# Substitutions in a nanobody against chorismate mutase

Our target is chorismate mutase from Pseudomonas.

Here is its sequence: MNAIKPALQCANLQDIRQGIDHLDRQLVELLAARLTYVQAATRFKANLQAIPAPERVSAMLEERRLWAADAGLPVDETEEFFGDLIHWFINLQINHWHTLHLQEAQP

And here is the starting nanobody, numbered sequentially along the chain: EVQLVESGGGVVQPGGSLRLSCVASRIRISIIVMAWYRQTPGNQRDWLATIFLDGSTDYADSVKGRFTVSRDNAKNTVYLQMNSLRPEDTALYYCRDFSGLYWGQGTLVTVSS

A model of the two together, with the target as the first chain:
């Protein structure tokens, strides 16, 4: 893959910024991929009220806390980040459902 | 965490108009599907209008043509323009983050002569 310097081997701020920019591009691509699944999920929702799945969200956030701990990230802050991400993507799913409104609900 | 504050209610004569405001905090309404509801004493909350992320809107039959929902993302505010008001529109009006579980305190609209 690309020749981004390991963080501890960066010699200056330009090296650091290149590393961060590389990672941020990958994060954007992962968010876009995540969105495709979130939109695809509308085919399995019986109605608009089914989209904000709160029990599923709670389970996801508990699991994200475990992943944060394993990765060495601040646990509470990482959970808050994923909470906001999930809330945003739930609204993208609702909007996508609305777009499909005229084409009949999917099982 | 999300806080929604409705305002603009008051007393108006039949046929009159009011504009309600809903100011959001701790969340950006540009990424949230927003809705308006109303409630009369002893009844459940009735859905009135929804504004989606792309700006498209949907309305309950009882208010279609009379009410218009809109948003101003820069002010983080959702509006409900209510025209040709009738006594049966008297109610406590709420805005809602459609995906959320919480309601604000509401703003009272009274239509009477």
């Amino acid at each position: 893959m690309n020749a981004i310097k390991p963080a501890l081997q960066c010699a200056n701020l330009q090296d650091i910024r290149q590393g961060i920019d590389h990672l941020d591009r990958q994060l954007v691509e992962l968010l876009a991929a995540r969105l495709t699944y979130v939109q695809a999920a509308t085919r399995f929702k019986a109605n608009l009220q089914a989209i904000p799945a709160p029990e599923r969200v709670s389970a996801m956030l508990e699991e994200r806390r475990l992943w944060a701990a394993d990765a060495g990230l601040p646990v509470d802050e990482t959970e808050e980040f994923f909470g906001d991400l999930i809330h945003w993507f739930i609204n993208l799913q609702i909007n996508h459902w609305h777009t499909l409104h005229l084409q009949e609900a999917q099982p | 965490e999300v806080q929604l504050v409705e305002s603009g209610g008051g007393v108006v004569q039949p046929g009159g108009s009011l504009r309600l405001s809903c100011v959001a905090s701790r969340i950006r309404i540009s990424i949230i599907v927003m809705a308006w509801y109303r409630q009369t004493p002893g009844n459940q909350r009735d859905w009135l209008a929804t504004i989606f992320l792309d700006g498209s809107t949907d309305y309950a039959d009882s208010v279609k043509g009379r009410f218009t929902v809109s948003r101003d993302n820069a002010k983080n505010t959702v509006y409900l323009q209510m025209n040709s008001l009738r006594p049966e529109d008297t109610a406590l009006y709420y805005c809602r983050d459609f995906s959320g579980l919480y309601w604000g305190q509401g703003t009272l609209v009274t239509v009477s002569s």

Every structure and binding effect we discuss is computed rather than measured.

## Design 1: L101Q

We begin in the binder's CDR3 with L101Q, replacing a leucine that has no lasting contact with the target. Predicted affinity following this substitution turns out higher, and Gln101 enters the parent sequence, the one we build on. The glutamine makes no lasting contact here either, so the contacts don't explain the gain.

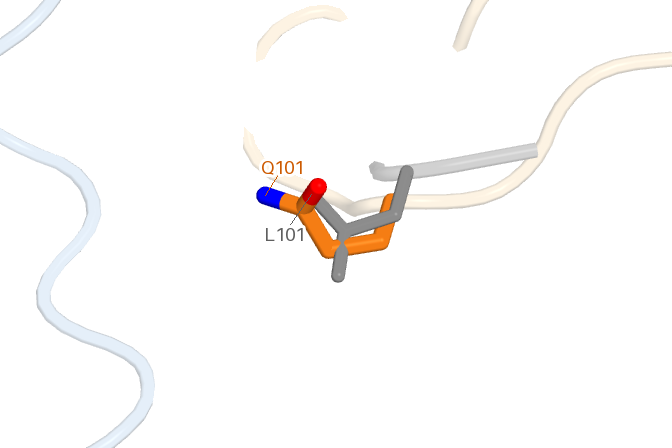
L101Q, with the old side chain gray and the new one orange; target residues, blue in other close-ups, are too distant to appear. These views use one predicted model apiece and draw its polar contacts as dashes; the text counts only contacts that most of the models share.

## Design 2: I31M and F98L

Ile31 in CDR1 rests against the target's Trp88, and Phe98 in CDR3 against its Leu48 and Ile94. With I31M and F98L, the binder's predicted affinity falls. Met31 still meets Trp88, but Leu98 only grazes target Pro52 and Ile94, and binder Ile27 and Ile32 leave target His87. Leucine may be too small to replace the ring, though we can't separate the two substitutions.

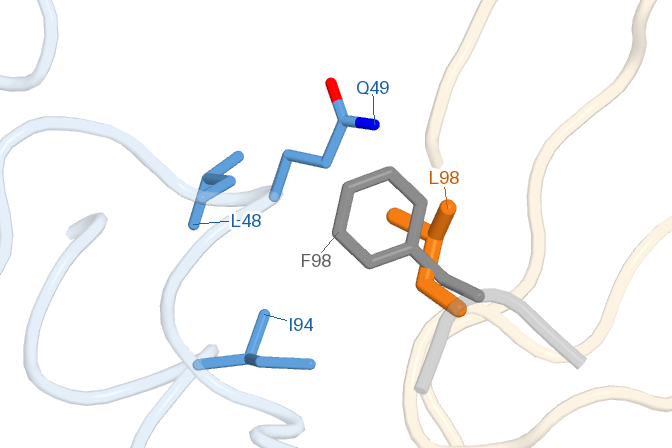
F98L, with target Leu48, Gln49 and Ile94.

## Design 3: F52Y and S99R

Phe52 in CDR2 lies against target Leu48, Ile94 and His98, while Ser99 in CDR3 hydrogen-bonds to target His87 and Asn91. The F52Y, S99R variant is predicted to be less able to bind. Tyr52 keeps Ile94 and His98 but loses Leu48. Arg99 gives up the hydrogen bonds and leans on Ile94, which binder Phe98 no longer touches. Perhaps the long arginine crowds its neighbour.

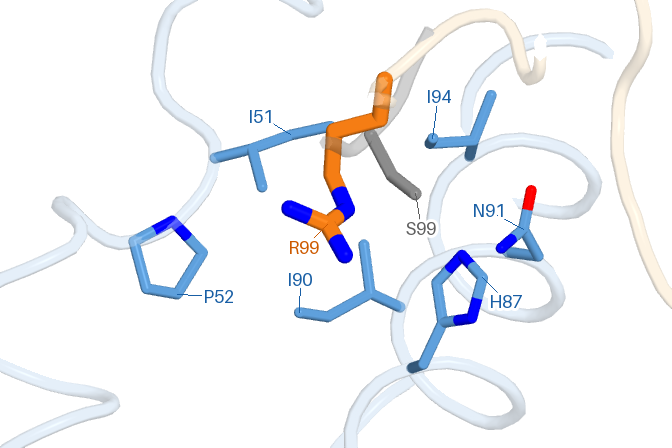
S99R, with target residues including His87, Asn91 and Ile94.

## Design 4: D54Y and S56A

Let's talk about D54Y and S56A. In CDR2, Asp54 brushes target Asn95 and Thr99, and Ser56 hydrogen-bonds to target His98. The pair leaves predicted binding about the same, so we keep the parent sequence. Tyr54 only skims target Leu92 and Asn95, and Ala56 stays near His98 without the hydrogen bond, which suggests that bond is dispensable.

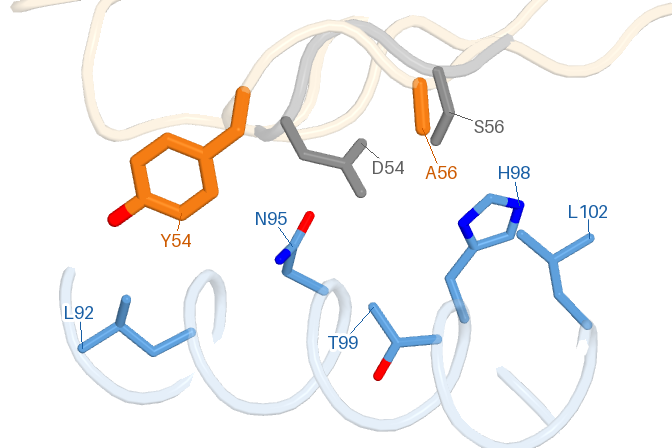
D54Y and S56A, with target residues including Leu92, Asn95 and His98.

## Design 5: I32E and D97N

The binder's Ile32 sits against target His87 and Asn91, and its Asp97 hydrogen-bonds to that same histidine. Computed affinity following I32E and D97N turns out lower. Glu32 forms hydrogen bonds to both target residues, yet Asn97 hardly reaches His87, and binder Ile27 and Ser99 lose their hold on it. The new bonds apparently don't repay what is lost around the histidine.

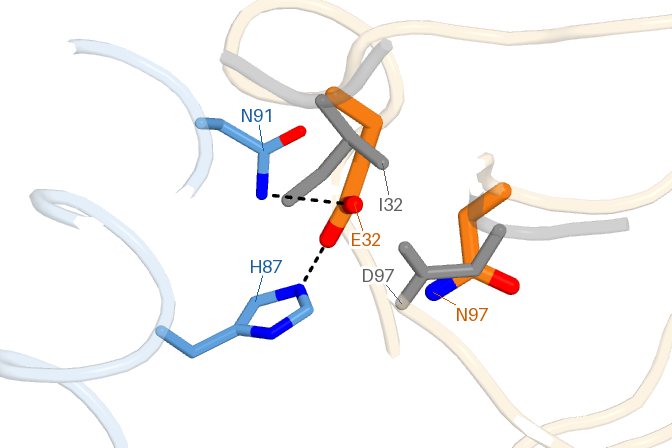
I32E and D97N, with target His87 and Asn91.

## Design 6: D54E and S99A

We return to binder Asp54, lightly touching target Asn95 and Thr99, and binder Ser99, bonded to target His87 and Asn91. With D54E and S99A, modelled affinity stays about where it was, and neither is kept. Glu54 just grazes Asn95. Ala99 settles against target Pro52, while binder Ile27 leaves His87. The serine's hydrogen bonds seem replaceable, perhaps by nonpolar contact.

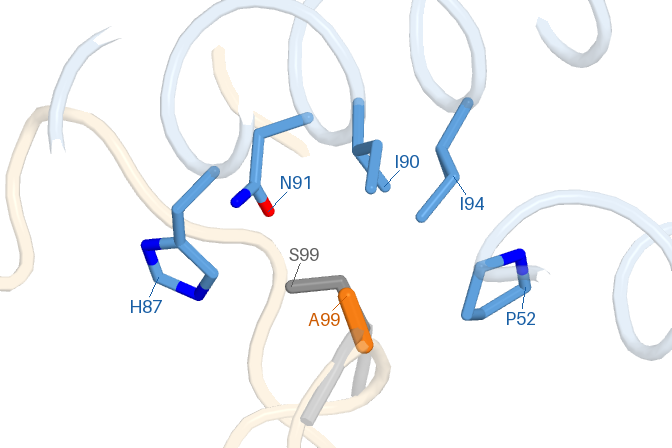
S99A, with target residues including Pro52, His87 and Asn91.

## Design 7: F52S

Now F52S, on its own, removes the binder ring that lies against target Leu48, Ile94 and His98. This variant is expected to be far less able to bind. No reliable bound structure emerges, so we have no new contacts to inspect. A small, polar serine probably cannot cover the largely hydrophobic surface that phenylalanine buries.

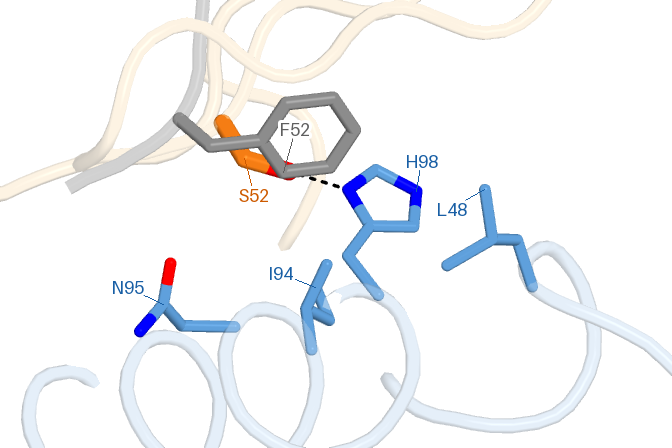
F52S, with target Leu48, Ile94, Asn95 and His98.

## Design 8: F98Q

Let's turn to F98Q, at the binder phenylalanine that meets target Leu48 and Ile94 from CDR3. It badly hurts predicted binding, and the nanobody can't be placed on the target with confidence. Glutamine has reach, but its amide is presumably a poor partner for these greasy side chains.

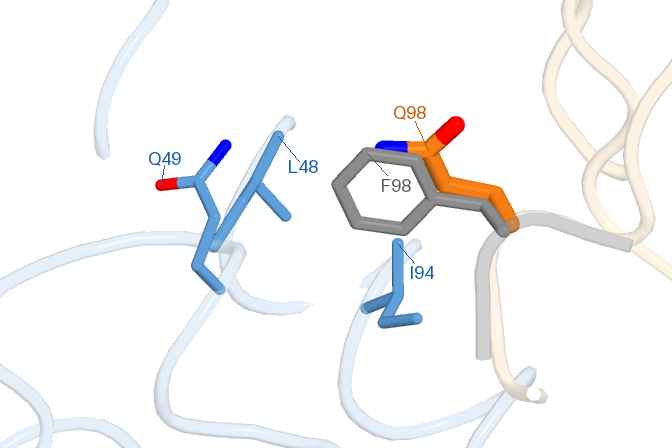
F98Q, with target Leu48, Gln49 and Ile94.

## Design 9: I32T and S56D

Binder Ile32 touches target His87 and Asn91, and binder Ser56 hydrogen-bonds to target His98. Predicted affinity following I32T and S56D turns out higher, and both join the parent sequence. Thr32 keeps only His87, and Asp56 merely brushes His98. Binder Ser99 gains target Pro52 but, along with binder Ile27, lets go of His87. These contacts don't account for the improvement, and we can't credit either substitution alone.

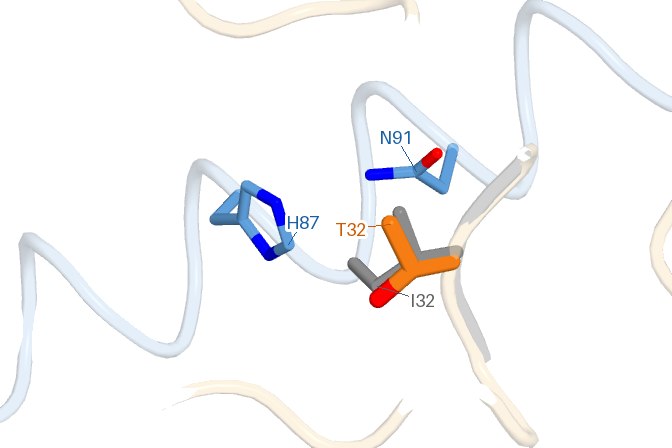
I32T, with target His87 and Asn91.

## Design 10: D54G and S99T

Binder Asp54 now grazes target Asn95, while binder Ser99 touches target Pro52 and hydrogen-bonds to Asn91. With D54G and S99T, computed affinity falls. Gly54 makes no lasting contact. Thr99 nestles against target Pro52, Ile90 and Ile94 and hydrogen-bonds to His87. That looks attractive, so notice that richer contacts need not mean a better design; here they don't explain the result.

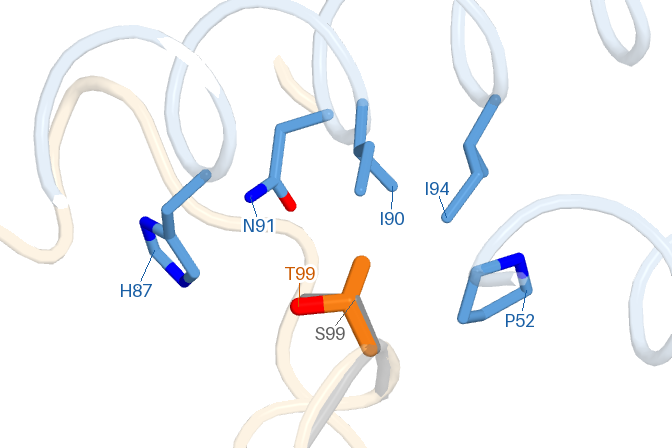
S99T, with target Pro52, His87, Ile90, Asn91 and Ile94.

## Design 11: D54G and S99A

We start from the same binder residues, Asp54 near target Asn95 and Ser99 on target Pro52 and Asn91. The D54G, S99A variant is predicted to be better able to bind, and becomes the parent sequence.

Gly54 again stays clear, and Ala99 rests on target Ile90. In CDR1, Arg26 gains a salt bridge to target Glu80, and Ile27 and Thr32 regain target His87 and Asn91 respectively, though binder Phe52 loses target Leu48. Only position 99 differs from design 10, so here alanine is favored over threonine. Its small methyl group may let the neighbouring loops seat better.

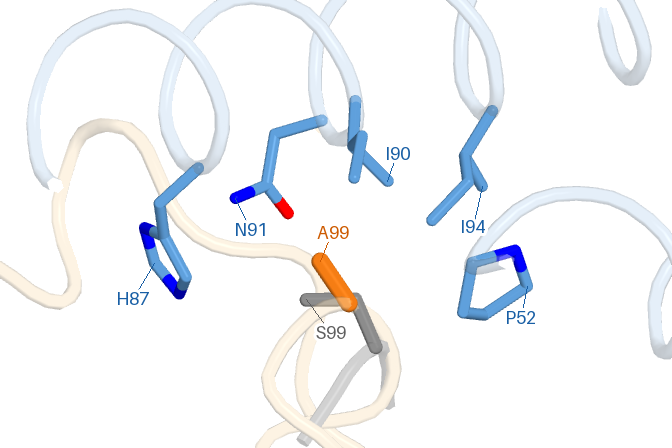
S99A, with target residues including Pro52, Ile90 and Asn91.

## Design 12: R26I and L53H

Let's talk about R26I and L53H. Binder Arg26 pairs with target Glu80, and Leu53 in CDR2 lies along target Asn91, Leu92 and Asn95, with a backbone hydrogen bond to Asn95. Together the substitutions greatly hurt predicted binding. Ile26 has no stable contact, and His53 keeps only Asn95, including the backbone bond. Losing the charge pair, the leucine's packing, or both could be responsible.

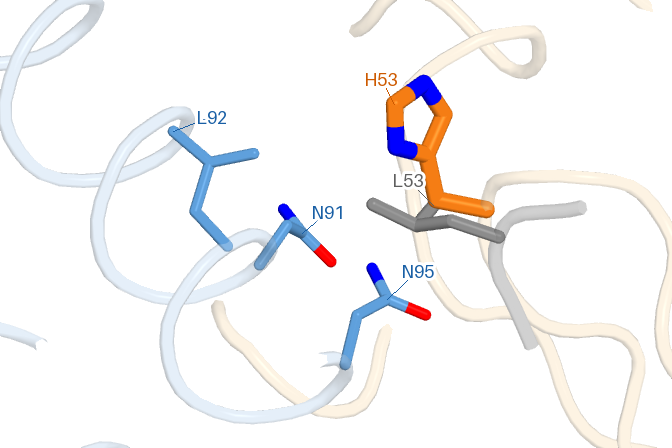
L53H, with target Asn91, Leu92 and Asn95.

## Design 13: T32H and F52H

The binder's Thr32 contacts target His87 and Asn91, and its Phe52 contacts target Ile94 and His98. Modelled affinity following T32H and F52H turns out far lower, with no trustworthy complex to examine. Histidine is aromatic, but smaller and more polar than phenylalanine. A need for hydrophobic bulk at position 52 would fit design 7, though His32 may contribute too.

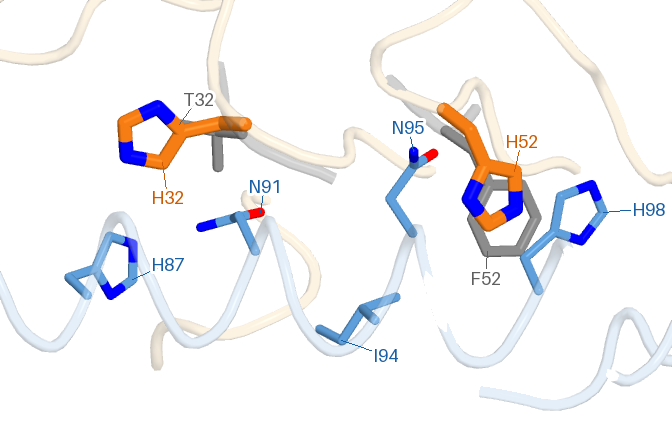
F52H and T32H, with target residues including His87, Asn91, Ile94 and His98.

## Design 14: F98Y and A99S

Binder Phe98 now spreads across target Leu48, Gln49, Pro52 and Ile94, with binder Ala99 on target Ile90. With F98Y and A99S, each adding a hydroxyl, predicted affinity falls. Tyr98 keeps only Leu48 and Ile94. Ser99 hydrogen-bonds to target His87 and Asn91, but binder Asp97 and Gln101 lose their packing against target His87 and Pro52 respectively. This stretch of CDR3 seems to gain more from close packing than from added polar groups.

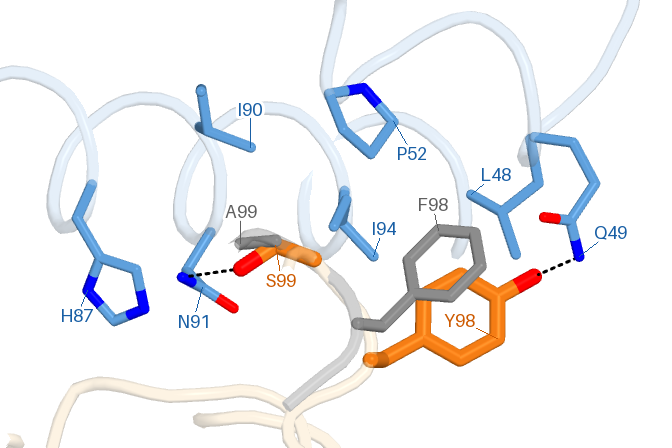
F98Y and A99S, with target residues including Leu48, His87, Asn91 and Ile94.

## Design 15: R26F and G100D

Binder Arg26 makes the salt bridge to target Glu80, and Gly100 in CDR3 just brushes target His87. The R26F, G100D variant is expected to be less able to bind. Neither new side chain holds a contact. Binder Phe52 and Ala99 pick up target Leu48 and Pro52, but packing is lost at target His87 and Asn91. The missing salt bridge is a plausible cause, as is losing glycine's backbone freedom.

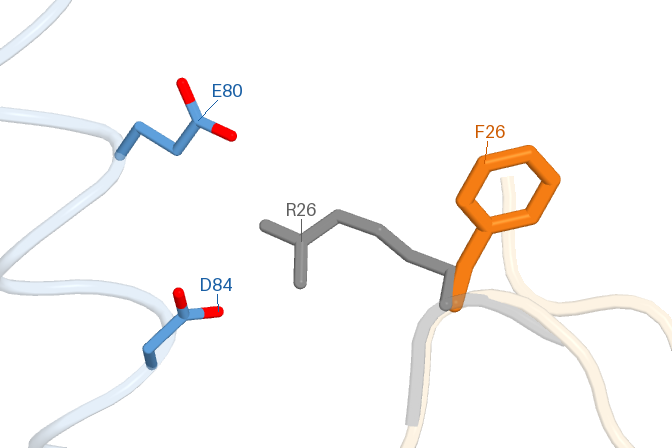
R26F, with target Glu80 and Asp84.

## Design 16: I27F

Let's look at I27F, which replaces the CDR1 isoleucine resting on target His87. It hurts predicted binding. Phe27 finds no steady partner. Elsewhere, binder Phe98 loses target Gln49 and Pro52, Ala99 shifts from target Ile90 to Pro52, and Phe52 gains target Leu48. The larger ring probably doesn't fit where isoleucine does, and may shift how the nanobody sits.

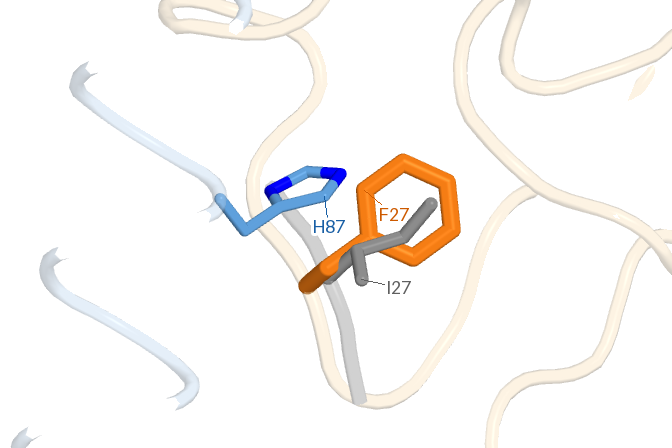
I27F, with target His87.

## Design 17: T32S and V33F

In CDR1, Thr32 touches target His87 and Asn91, while Val33 meets target Ile94 and makes a backbone hydrogen bond to Asn91. Computed affinity following T32S and V33F turns out far lower. Ser32 scarcely reaches its partners. Phe33 keeps valine's contacts and adds target Leu48 and Pro107, but binder Leu53 loses its backbone bond to target Asn95. The ring may wedge the surfaces apart, although the smaller serine could also matter.

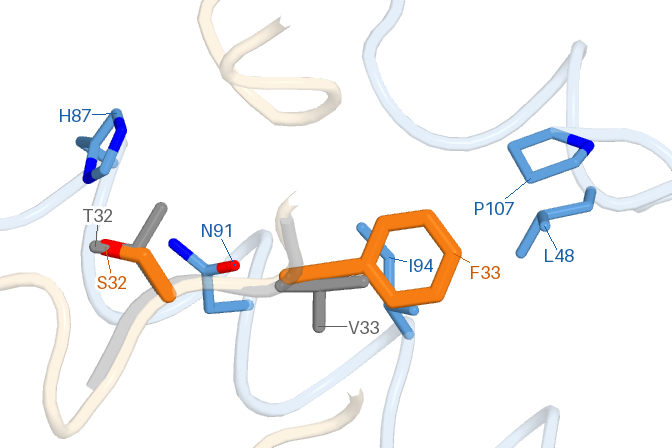
V33F and T32S, with target Leu48, His87, Asn91, Ile94 and Pro107.

## What this target wants from a binder

Our best sequence is design 11, carrying I32T, D54G, S56D, S99A and L101Q. It is predicted to bind far better than the starting nanobody, with moderate confidence in the modelled interface.

Here it is: EVQLVESGGGVVQPGGSLRLSCVASRIRISITVMAWYRQTPGNQRDWLATIFLGGDTDYADSVKGRFTVSRDNAKNTVYLQMNSLRPEDTALYYCRDFAGQYWGQGTLVTVSS

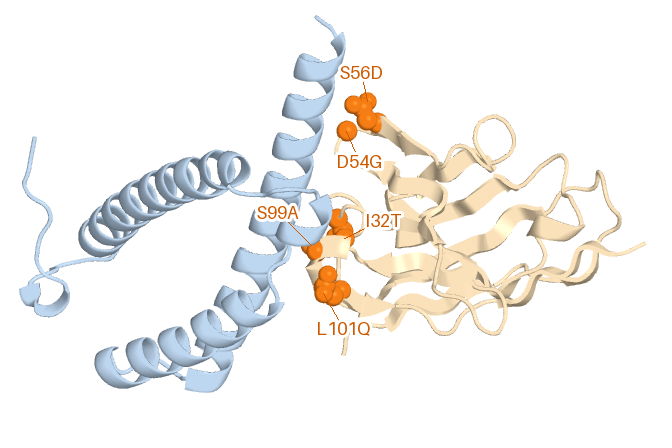
The final complex, with the target pale blue, the binder pale orange and the side chains that differ from the start as orange spheres.

The predictions favor a binder that covers the target's helical face from His87 to His98 and reaches across to Leu48 and Pro52. The clearest preferences are for phenylalanine at binder positions 52 and 98, both against target Ile94. A polar, nonaromatic substitution at either is very costly by itself, and even tyrosine appears only in poorer designs.

Around those rings, the predictions favor aliphatic side chains: binder Ile27 on target His87 and, judging from paired substitutions, Val33 on target Ile94 and Leu53 along target Asn91, Leu92 and Asn95. Position 99 does best small, with alanine ahead of threonine. Paired substitutions also support keeping binder Arg26 opposite target Glu80, and binder Thr32 and Asp97 at target His87. Binder positions 54 and 56 look tolerant, and glutamine is preferred to leucine at 101.

What the predictions discourage is extra bulk at binder positions 27, 33 and 99, and trading snug packing for additional hydrogen bonds.